Substitutions in a nanobody against the KH-like domain of Der

The target is the KH-like domain of the GTPase Der from Heliobacterium modesticaldum: RRISTSVLNELLADIQRVTPAPTDRGRRLKILFVTQTAVKPPTFVFFVNDEDLFHFSYRRHVENRFRETFGFEGVPMRFFIRERE

The starting binder is this nanobody: QVKLEESGGGLVQAGGSLRLSCAASERTSDNFIMAWFRQAPGAEREFVAVIDWSDGSTYYADSVKGRFTISRDNAKVTVYLQMNNLKREDTAVYFCAVFEPAGLFTPKEFYDYWGQGTQVTVSS

Folding the sequences together gives this model.
């Protein structure tokens, strides 16, 4: 199942609005956008300002929201983080 | 290797409109993403808009949502950014970028291509 980039990013925007990422040394993670690059298994790539800011607990939160929202409970999913530039 | 050429920048009064173009010299697949970023003097480069070439879906930064529209011409491998109701805060160098997946077995790896930028200046 492939989910469009617009739908993925609307969820991502809502996640960040409801639960902002914590700051680290005065910087906050910005997830710029997300896209799906594969369907078997569902694979998502997050483009971020600084991958070192994408800490495990916040990453888990985002992954769980994606799994819950798109009905991927019990489905192996792959999440990758890519720093722009 | 993709080369990007932006055009359409210039000087415009607040409330006015501009249309930016970004043409790609070549491509290897239909599975890539084109995006616009901008950078004001002394600021970090910020995301503006993205279009997924595979299905035409789009996404916008909150600061431009409702005012800017990204679109494409498949035949020319060209993306456009229609900028309406321009504000002084929109003054920046606008960069076109392409993110192309590197291969079937490396789904997180992308080739990143950037244009040299085009200046947009919004006067009061």
């Amino acid at each position: 199942r492939r989910i469009s980039t617009s739908v993925l990013n609307e969820l991502l925007a809502d996640i960040q609005r409801v639960t902002p990422a914590p700051t680290d040394r005065g910087r906050r993670l910005k997830i710029l956008f997300v896209t799906q690059t594969a369907v078997k298994p569902p694979t998502f790539v997050f483009f971020v300002n600084d991958e070192d800011l994408f800490h495990f607990s916040y990453r888990r939160h985002v992954e769980n929201r994606f799994r819950e929202t798109f009905g991927f409970e019990g489905v192996p999913m792959r999440f990758f983080i890519r720093e722009r530039e | 290797q993709v080369k990007l050429e932006e055009s359409g920048g210039g000087l415009v009064q607040a409330g006015g409109s501009l249309r930016l173009s970004c043409a790609a010299s070549e491509r290897t697949s239909d599975n890539f993403i084109m995006a616009w970023f901008r950078q004001a003097p002394g600021a970090e480069r910020e995301f503006v808009a993205v279009i997924d070439w595979s299905d035409g879906s789009t996404y916008y930064a909150d600061s431009v949502k409702g005012r800017f529209t990204i679109s494409r011409d498949n035949a020319k491998v060209t993306v456009y950014l229609q900028m309406n109701n321009l504000k002084r805060e929109d003054t920046a160098v606008y960069f076109c970028a392409v993110f192309e997946p590197a291969g079937l077995f490396t789904p997180k790896e992308f080739y990143d291509y950037w244009g040299q930028g085009t200046q947009v200046t919004v006067s009061s």

The site on the target spans strands bearing Phe33, Thr35, Thr37, Val45, Phe47, Phe80 and Arg82, a helical stretch with Thr5, Ser6 and Asn9, and loop residues including Arg2 and Arg84. Numbering is sequential along each chain and follows no antibody scheme. All structures and binding outcomes here are computed predictions, not assay results. Each round alters the best binder so far, the incumbent, and is compared with it.

Round 1 makes p.Ser57Asp in CDR2, where serine lies against the target's Ser6 and hydrogen-bonds to the backbone of Thr5 and Ser6. Computed binding goes down. No reliable pose emerges, but a carboxylate may be a poor substitute for a small hydroxyl that can donate a hydrogen bond.

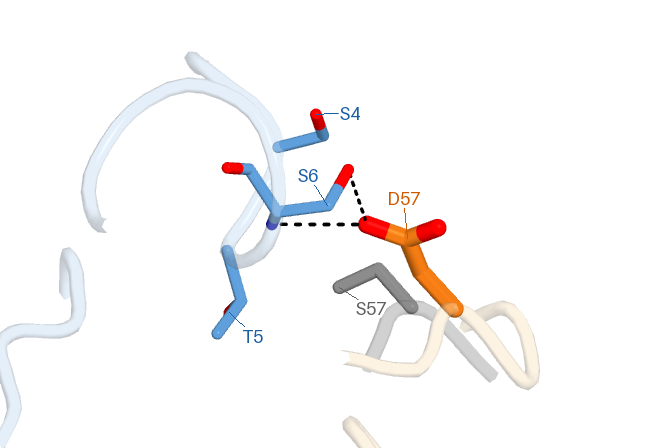
The p.Ser57Asp substitution near target Ser4, Thr5 and Ser6, with the old side chain gray, the new one orange and target residues blue. Dashes in these pictures mark polar contacts in a single prediction; the text counts only contacts that most of the models share.

Round 2 tries p.Tyr59Asp, replacing a CDR2 ring that rests on the target's Asn9. The variant is expected to be a much weaker binder. Its placement is uncertain; plausibly, a short, charged side chain cannot replace the ring's flat surface.

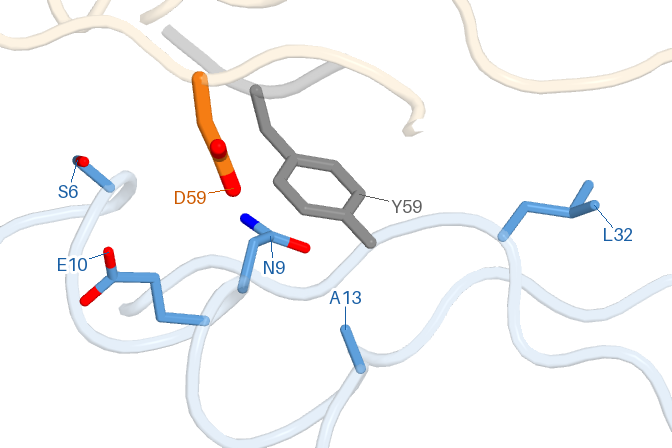
The p.Tyr59Asp substitution near target Ser6, Asn9 and Glu10.

In round 3, p.Ile33Gly removes a CDR1 side chain touching the target's Phe33 and Thr35. This is predicted to be very harmful. The model finds no dependable pose, perhaps because glycine leaves a hydrophobic gap and loosens the loop.

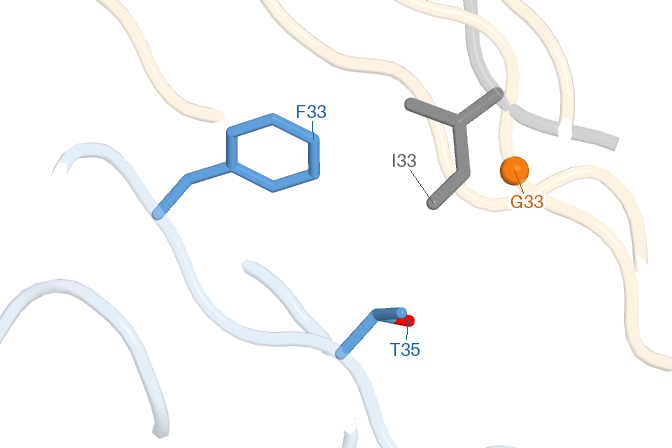
The p.Ile33Gly substitution near target Phe33 and Thr35.

Round 4 combines p.Ser54Arg/p.Tyr59His in CDR2. The serine hydrogen-bonds to the target's Arg2, and the tyrosine meets Asn9. The pair is expected to help and enters the incumbent. Binder Arg54 reaches the target's Thr35 and the backbone of Gln36 with hydrogen bonds, while His59 keeps a ring against Asn9. The new bonds may outweigh the like charge of nearby Arg2, though neither substitution is tested alone.

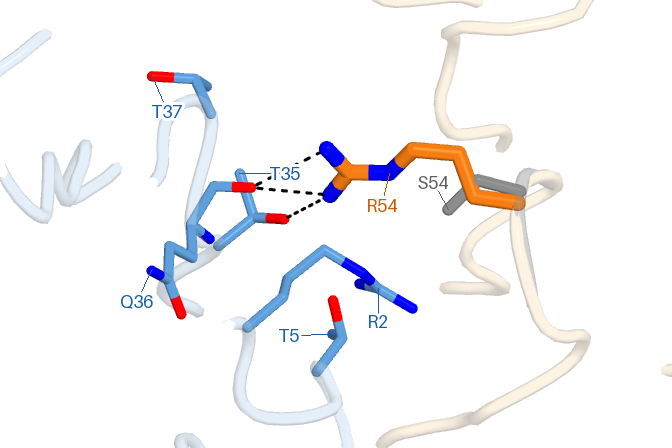
The p.Ser54Arg substitution near target Arg2, Thr35 and Gln36.

Round 5 turns to CDR3 with p.Asp112Tyr, where aspartate forms a salt bridge with the target's Arg82. The variant ranks worse. Tyrosine contacts the target's Phe47 and Glu85 and bonds to the Glu85 backbone, but the bridge is gone and binder Phe110 loses touch with target Phe47. In this background, the losses apparently exceed the gains.

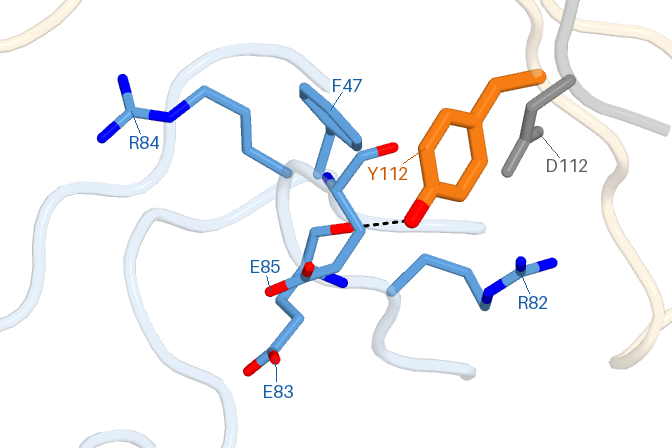
The p.Asp112Tyr substitution near target Phe47, Arg82 and Glu85.

Round 6 makes p.Phe99Tyr, adding a hydroxyl to a CDR3 ring that sits against the target's Phe33 and Phe47. Computed binding goes up, and the variant becomes the incumbent. Tyrosine keeps both aromatic partners, touches target Arg84 and hydrogen-bonds to its backbone. The gain probably comes from adding a polar anchor without sacrificing packing.

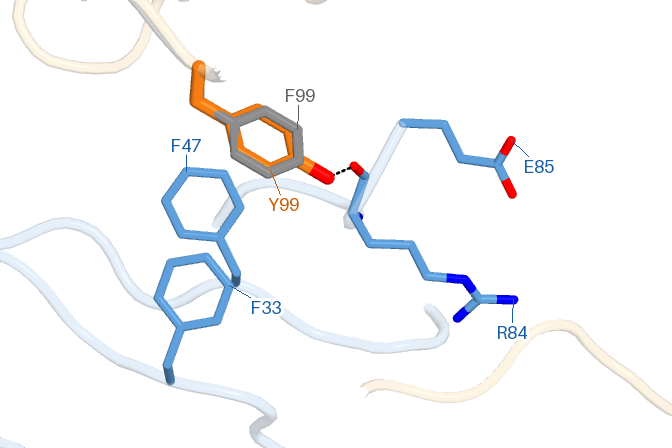
The p.Phe99Tyr substitution near target Phe33, Phe47 and Arg84.

Round 7 applies the same chemistry elsewhere in CDR3 with p.Phe110Tyr. This ring contacts the target's Thr37, Val45, Phe47 and Arg82. The substitution is expected to hurt badly. No trustworthy pose results, but a hydroxyl in these enclosed, partly hydrophobic surroundings may lack room or a partner.

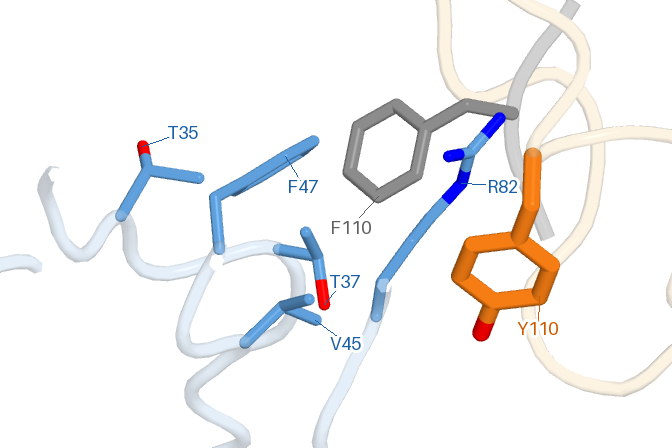
The p.Phe110Tyr variant overlaid on the earlier pose, near target Thr37, Val45, Phe47 and Arg82.

In round 8, p.Pro107Ile replaces a CDR3 proline that touches the target's Phe80 and bonds through its backbone to Thr37. The variant ranks far worse. Isoleucine contacts target Thr43 and Phe80, yet the Thr37 bond disappears, as does the bond from binder Tyr99 to target Arg84. Proline may hold the loop in a shape that extra hydrophobic bulk cannot preserve.

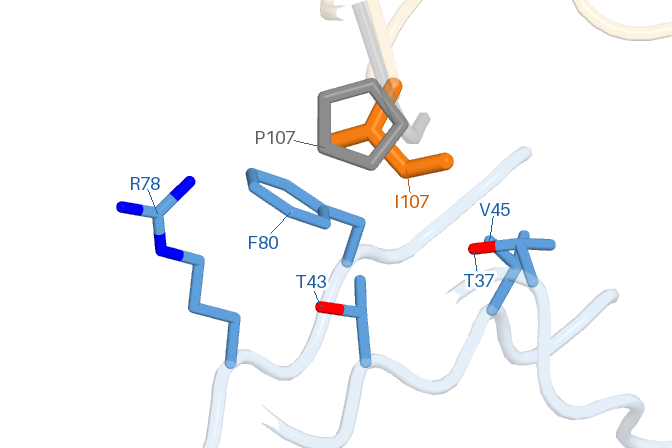
The p.Pro107Ile substitution near target Thr37, Thr43 and Phe80.

Round 9 pairs p.Arg54Leu/p.Lys108Gly. The arginine lies beside the target's Arg2 and bonds to Thr35 and Gln36; the CDR3 lysine leans on Phe80. Together they are predicted to be harmless but no improvement, so the incumbent stays. Leu54 retains only the Arg2 contact, Gly108 merely grazes the target, and binder Asp55 now meets target Ser4. Relief of charge repulsion may offset the lost interactions.

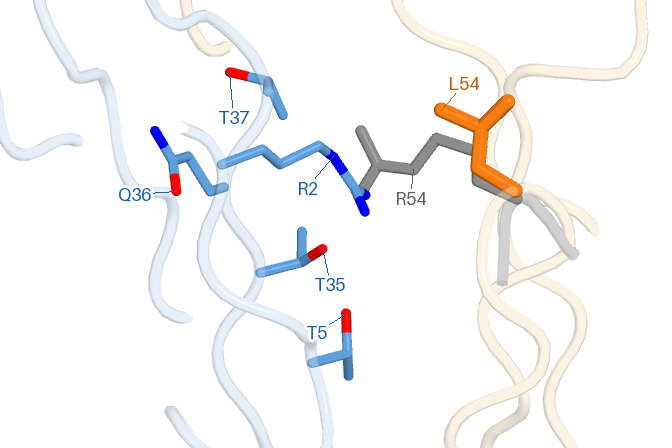
The p.Arg54Leu substitution near target Arg2, Thr35 and Gln36.

Round 10 tries p.Arg54Leu/p.Lys108Thr, replacing the same arginine beside target Arg2 and lysine against Phe80. Computed binding goes down sharply. Thr108 contacts target Val45 and Phe80, Leu54 all but leaves Arg2, and binder Phe37 and Asp55 gain contacts. Only position 108 differs from round 9, which implicates threonine in this background. Its branching near the backbone may strain a loop that accepts lysine or glycine.

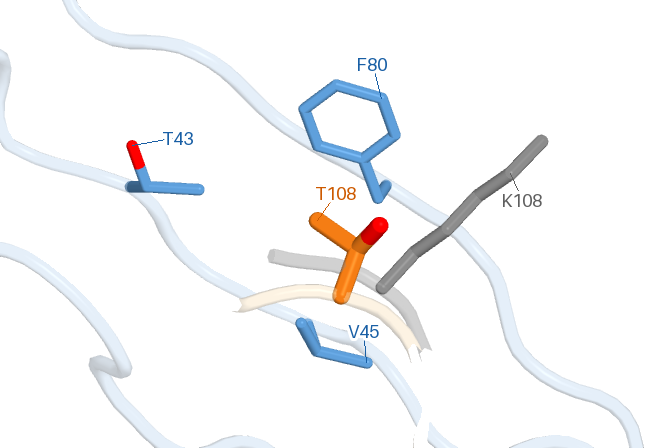
The p.Lys108Thr substitution near target Thr43, Val45 and Phe80.

Round 11 makes p.Tyr99Ser, removing the ring that contacts the target's Phe33, Phe47 and Arg84. A much weaker binder is expected. The pose is unresolved, but serine is presumably too short either to cover the phenylalanines or to carry its hydroxyl to the Arg84 backbone.

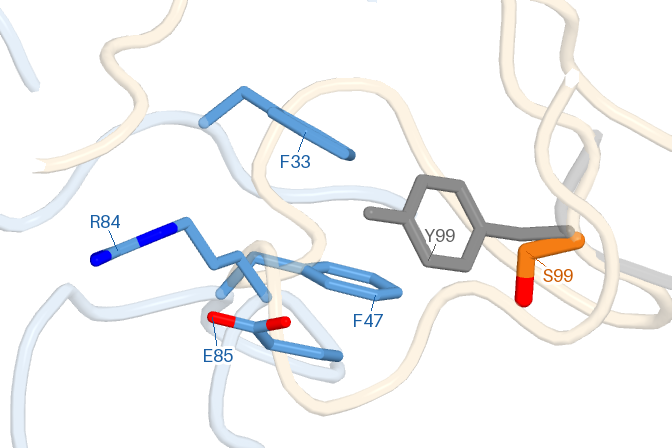
The p.Tyr99Ser variant overlaid on the earlier pose, near target Phe33, Phe47 and Arg84.

Round 12 combines p.Ile33Leu/p.Asp112Tyr. The isoleucine now touches the target's Phe33 and Phe47, and the aspartate pairs with Arg82. The variant is expected to be a far stronger binder and takes over as incumbent. Leu33 meets target Thr35, while Tyr112 lies against Phe47, Arg84 and Glu85 and bonds to the Glu83 backbone. Binder Phe110 leaves target Arg82, binder Glu109 forms a salt bridge with it, and binder Trp114 reaches target Arg84. The replacement bridge may explain why Tyr112 fares differently than in round 5. Both Leu33 and Tyr99 are new since then, however, so the credit cannot be assigned to one residue.

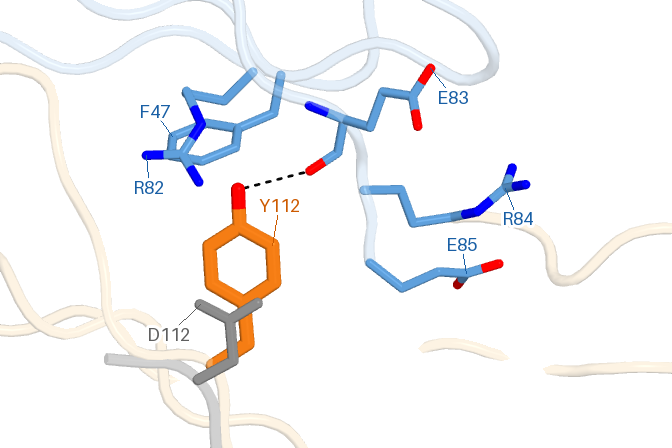
The p.Asp112Tyr substitution near target Phe47, Arg82, Glu83, Arg84 and Glu85.

Round 13 tests p.Arg54Leu/p.Tyr112Asp, replacing the arginine bonded to target Thr35 and Gln36 and the tyrosine spanning Phe47, Arg84 and Glu85. The pair is predicted to be very harmful. Asp112 regains its bridge to target Arg82, and binder Leu33, Pro107 and Phe110 add contacts, but Leu54 touches only Arg2 and binder Asp62 loses a bridge to target Arg17. Since Leu54 is tolerated in round 9, losing Tyr112 is the likelier cause, though it is not isolated.

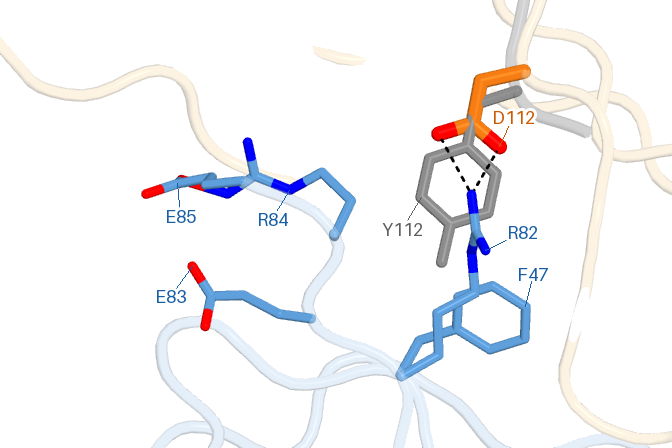
The p.Tyr112Asp substitution near target Phe47, Arg82, Arg84 and Glu85.

In round 14, p.Tyr99Arg/p.Phe110Ser replaces rings that together cover the target's Phe33, Thr37, Val45 and Phe47. The design ranks much worse. It has no credible pose and the effects cannot be separated, but charged and small polar side chains probably suit this hydrophobic patch poorly.

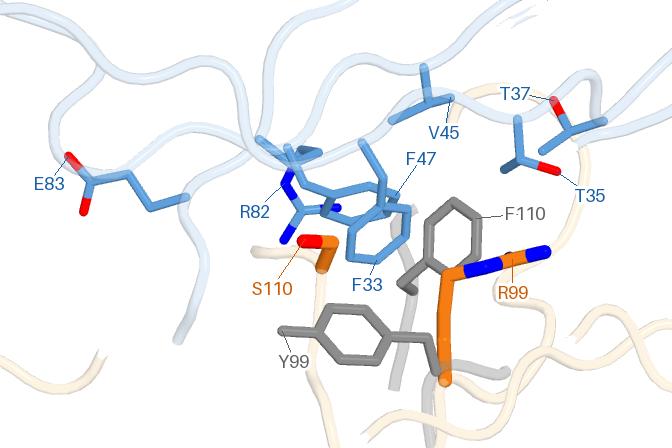
The p.Tyr99Arg/p.Phe110Ser variant overlaid on the earlier pose, near target Phe33, Val45 and Phe47.

Round 15 makes p.Pro107Ser, where proline now touches the target's Thr43 and still bonds to Thr37. Computed binding goes down steeply. Serine keeps the backbone bond but loses Thr43, while binder Asp62 and Trp114 part from target Arg17 and Arg84, respectively. Taken with round 8, this suggests that proline's rigidity matters beyond any single bond.

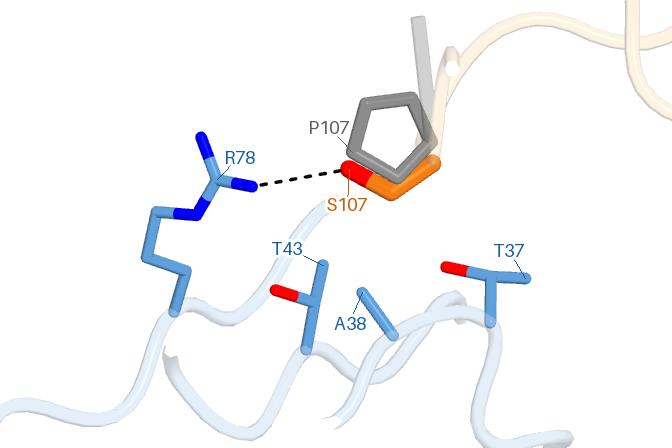
The p.Pro107Ser substitution near target Thr37 and Thr43.

Round 16 pairs p.His59Asn/p.Glu109Tyr. The histidine meets the target's Asn9, and the CDR3 glutamate bridges to Arg82. The combination is expected to hurt greatly. Both new side chains touch the same partners, but the salt bridge vanishes, and binder Asp62 and Trp114 again lose those target contacts. Leaving Arg82 without a countercharge is a plausible cause, as is losing the ring at 59.

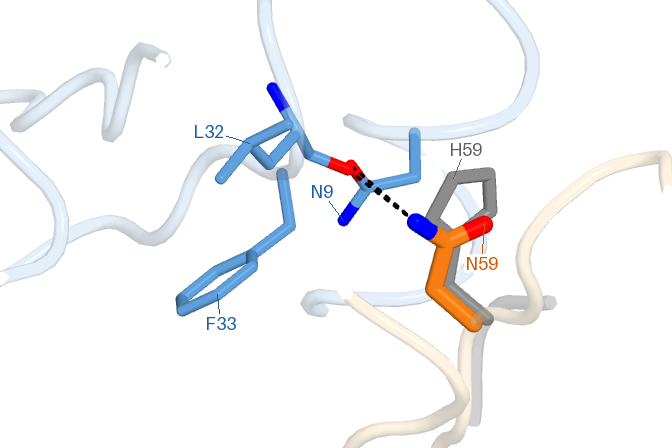
The p.His59Asn substitution near target Asn9, Leu32 and Phe33.

Round 17 tries p.Asp52Thr/p.Glu109Ser. The CDR2 aspartate touches and hydrogen-bonds to the target's Thr5, and the glutamate pairs with Arg82. The variant ranks far worse and cannot be placed with confidence. Removing acidic groups from an interface rich in target arginines may be costly, but either substitution could be responsible.

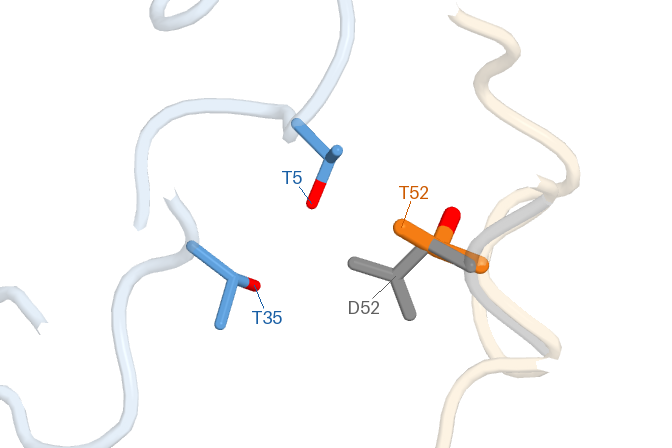
The p.Asp52Thr variant overlaid on the earlier pose, near target Thr5 and Thr35.

The best design overall is that of round 12, carrying p.Ile33Leu/p.Ser54Arg/p.Tyr59His/p.Phe99Tyr/p.Asp112Tyr. It ranks far better than the start and has a confidently predicted interface. Its sequence is: QVKLEESGGGLVQAGGSLRLSCAASERTSDNFLMAWFRQAPGAEREFVAVIDWRDGSTHYADSVKGRFTISRDNAKVTVYLQMNNLKREDTAVYFCAVYEPAGLFTPKEFYYYWGQGTQVTVSS

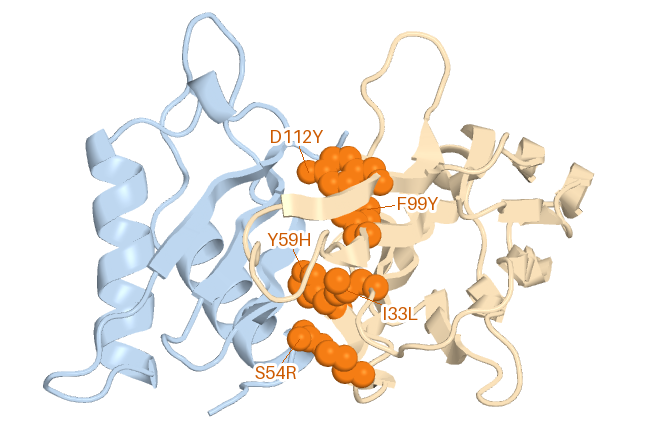
The final complex, with the target pale blue, the binder pale orange and side chains that differ from the start shown as orange spheres.

The predictions favor a binder that covers the target's Phe33, Val45 and Phe47 with aromatic rings: tyrosine at binder position 99, where a hydroxyl can reach the target's Arg84 backbone, and phenylalanine at 110. They favor an aliphatic side chain at 33 and proline at 107. Tyrosine at 112 is favored in the company of Leu33 and Tyr99, with binder Glu109 supplying an acidic partner for target Arg82.

Along the target's helical edge, the preferred design has a small hydroxyl at binder position 57, a ring at 59 and aspartate at 52, although the last is never tested alone. Arginine at 54 offers hydrogen bonds but appears replaceable. The predictions argue against aspartate at 57 or 59, glycine at 33, threonine at 108 alongside Leu54, a hydroxyl on the ring at 110, and any trade of the central rings for small or charged side chains.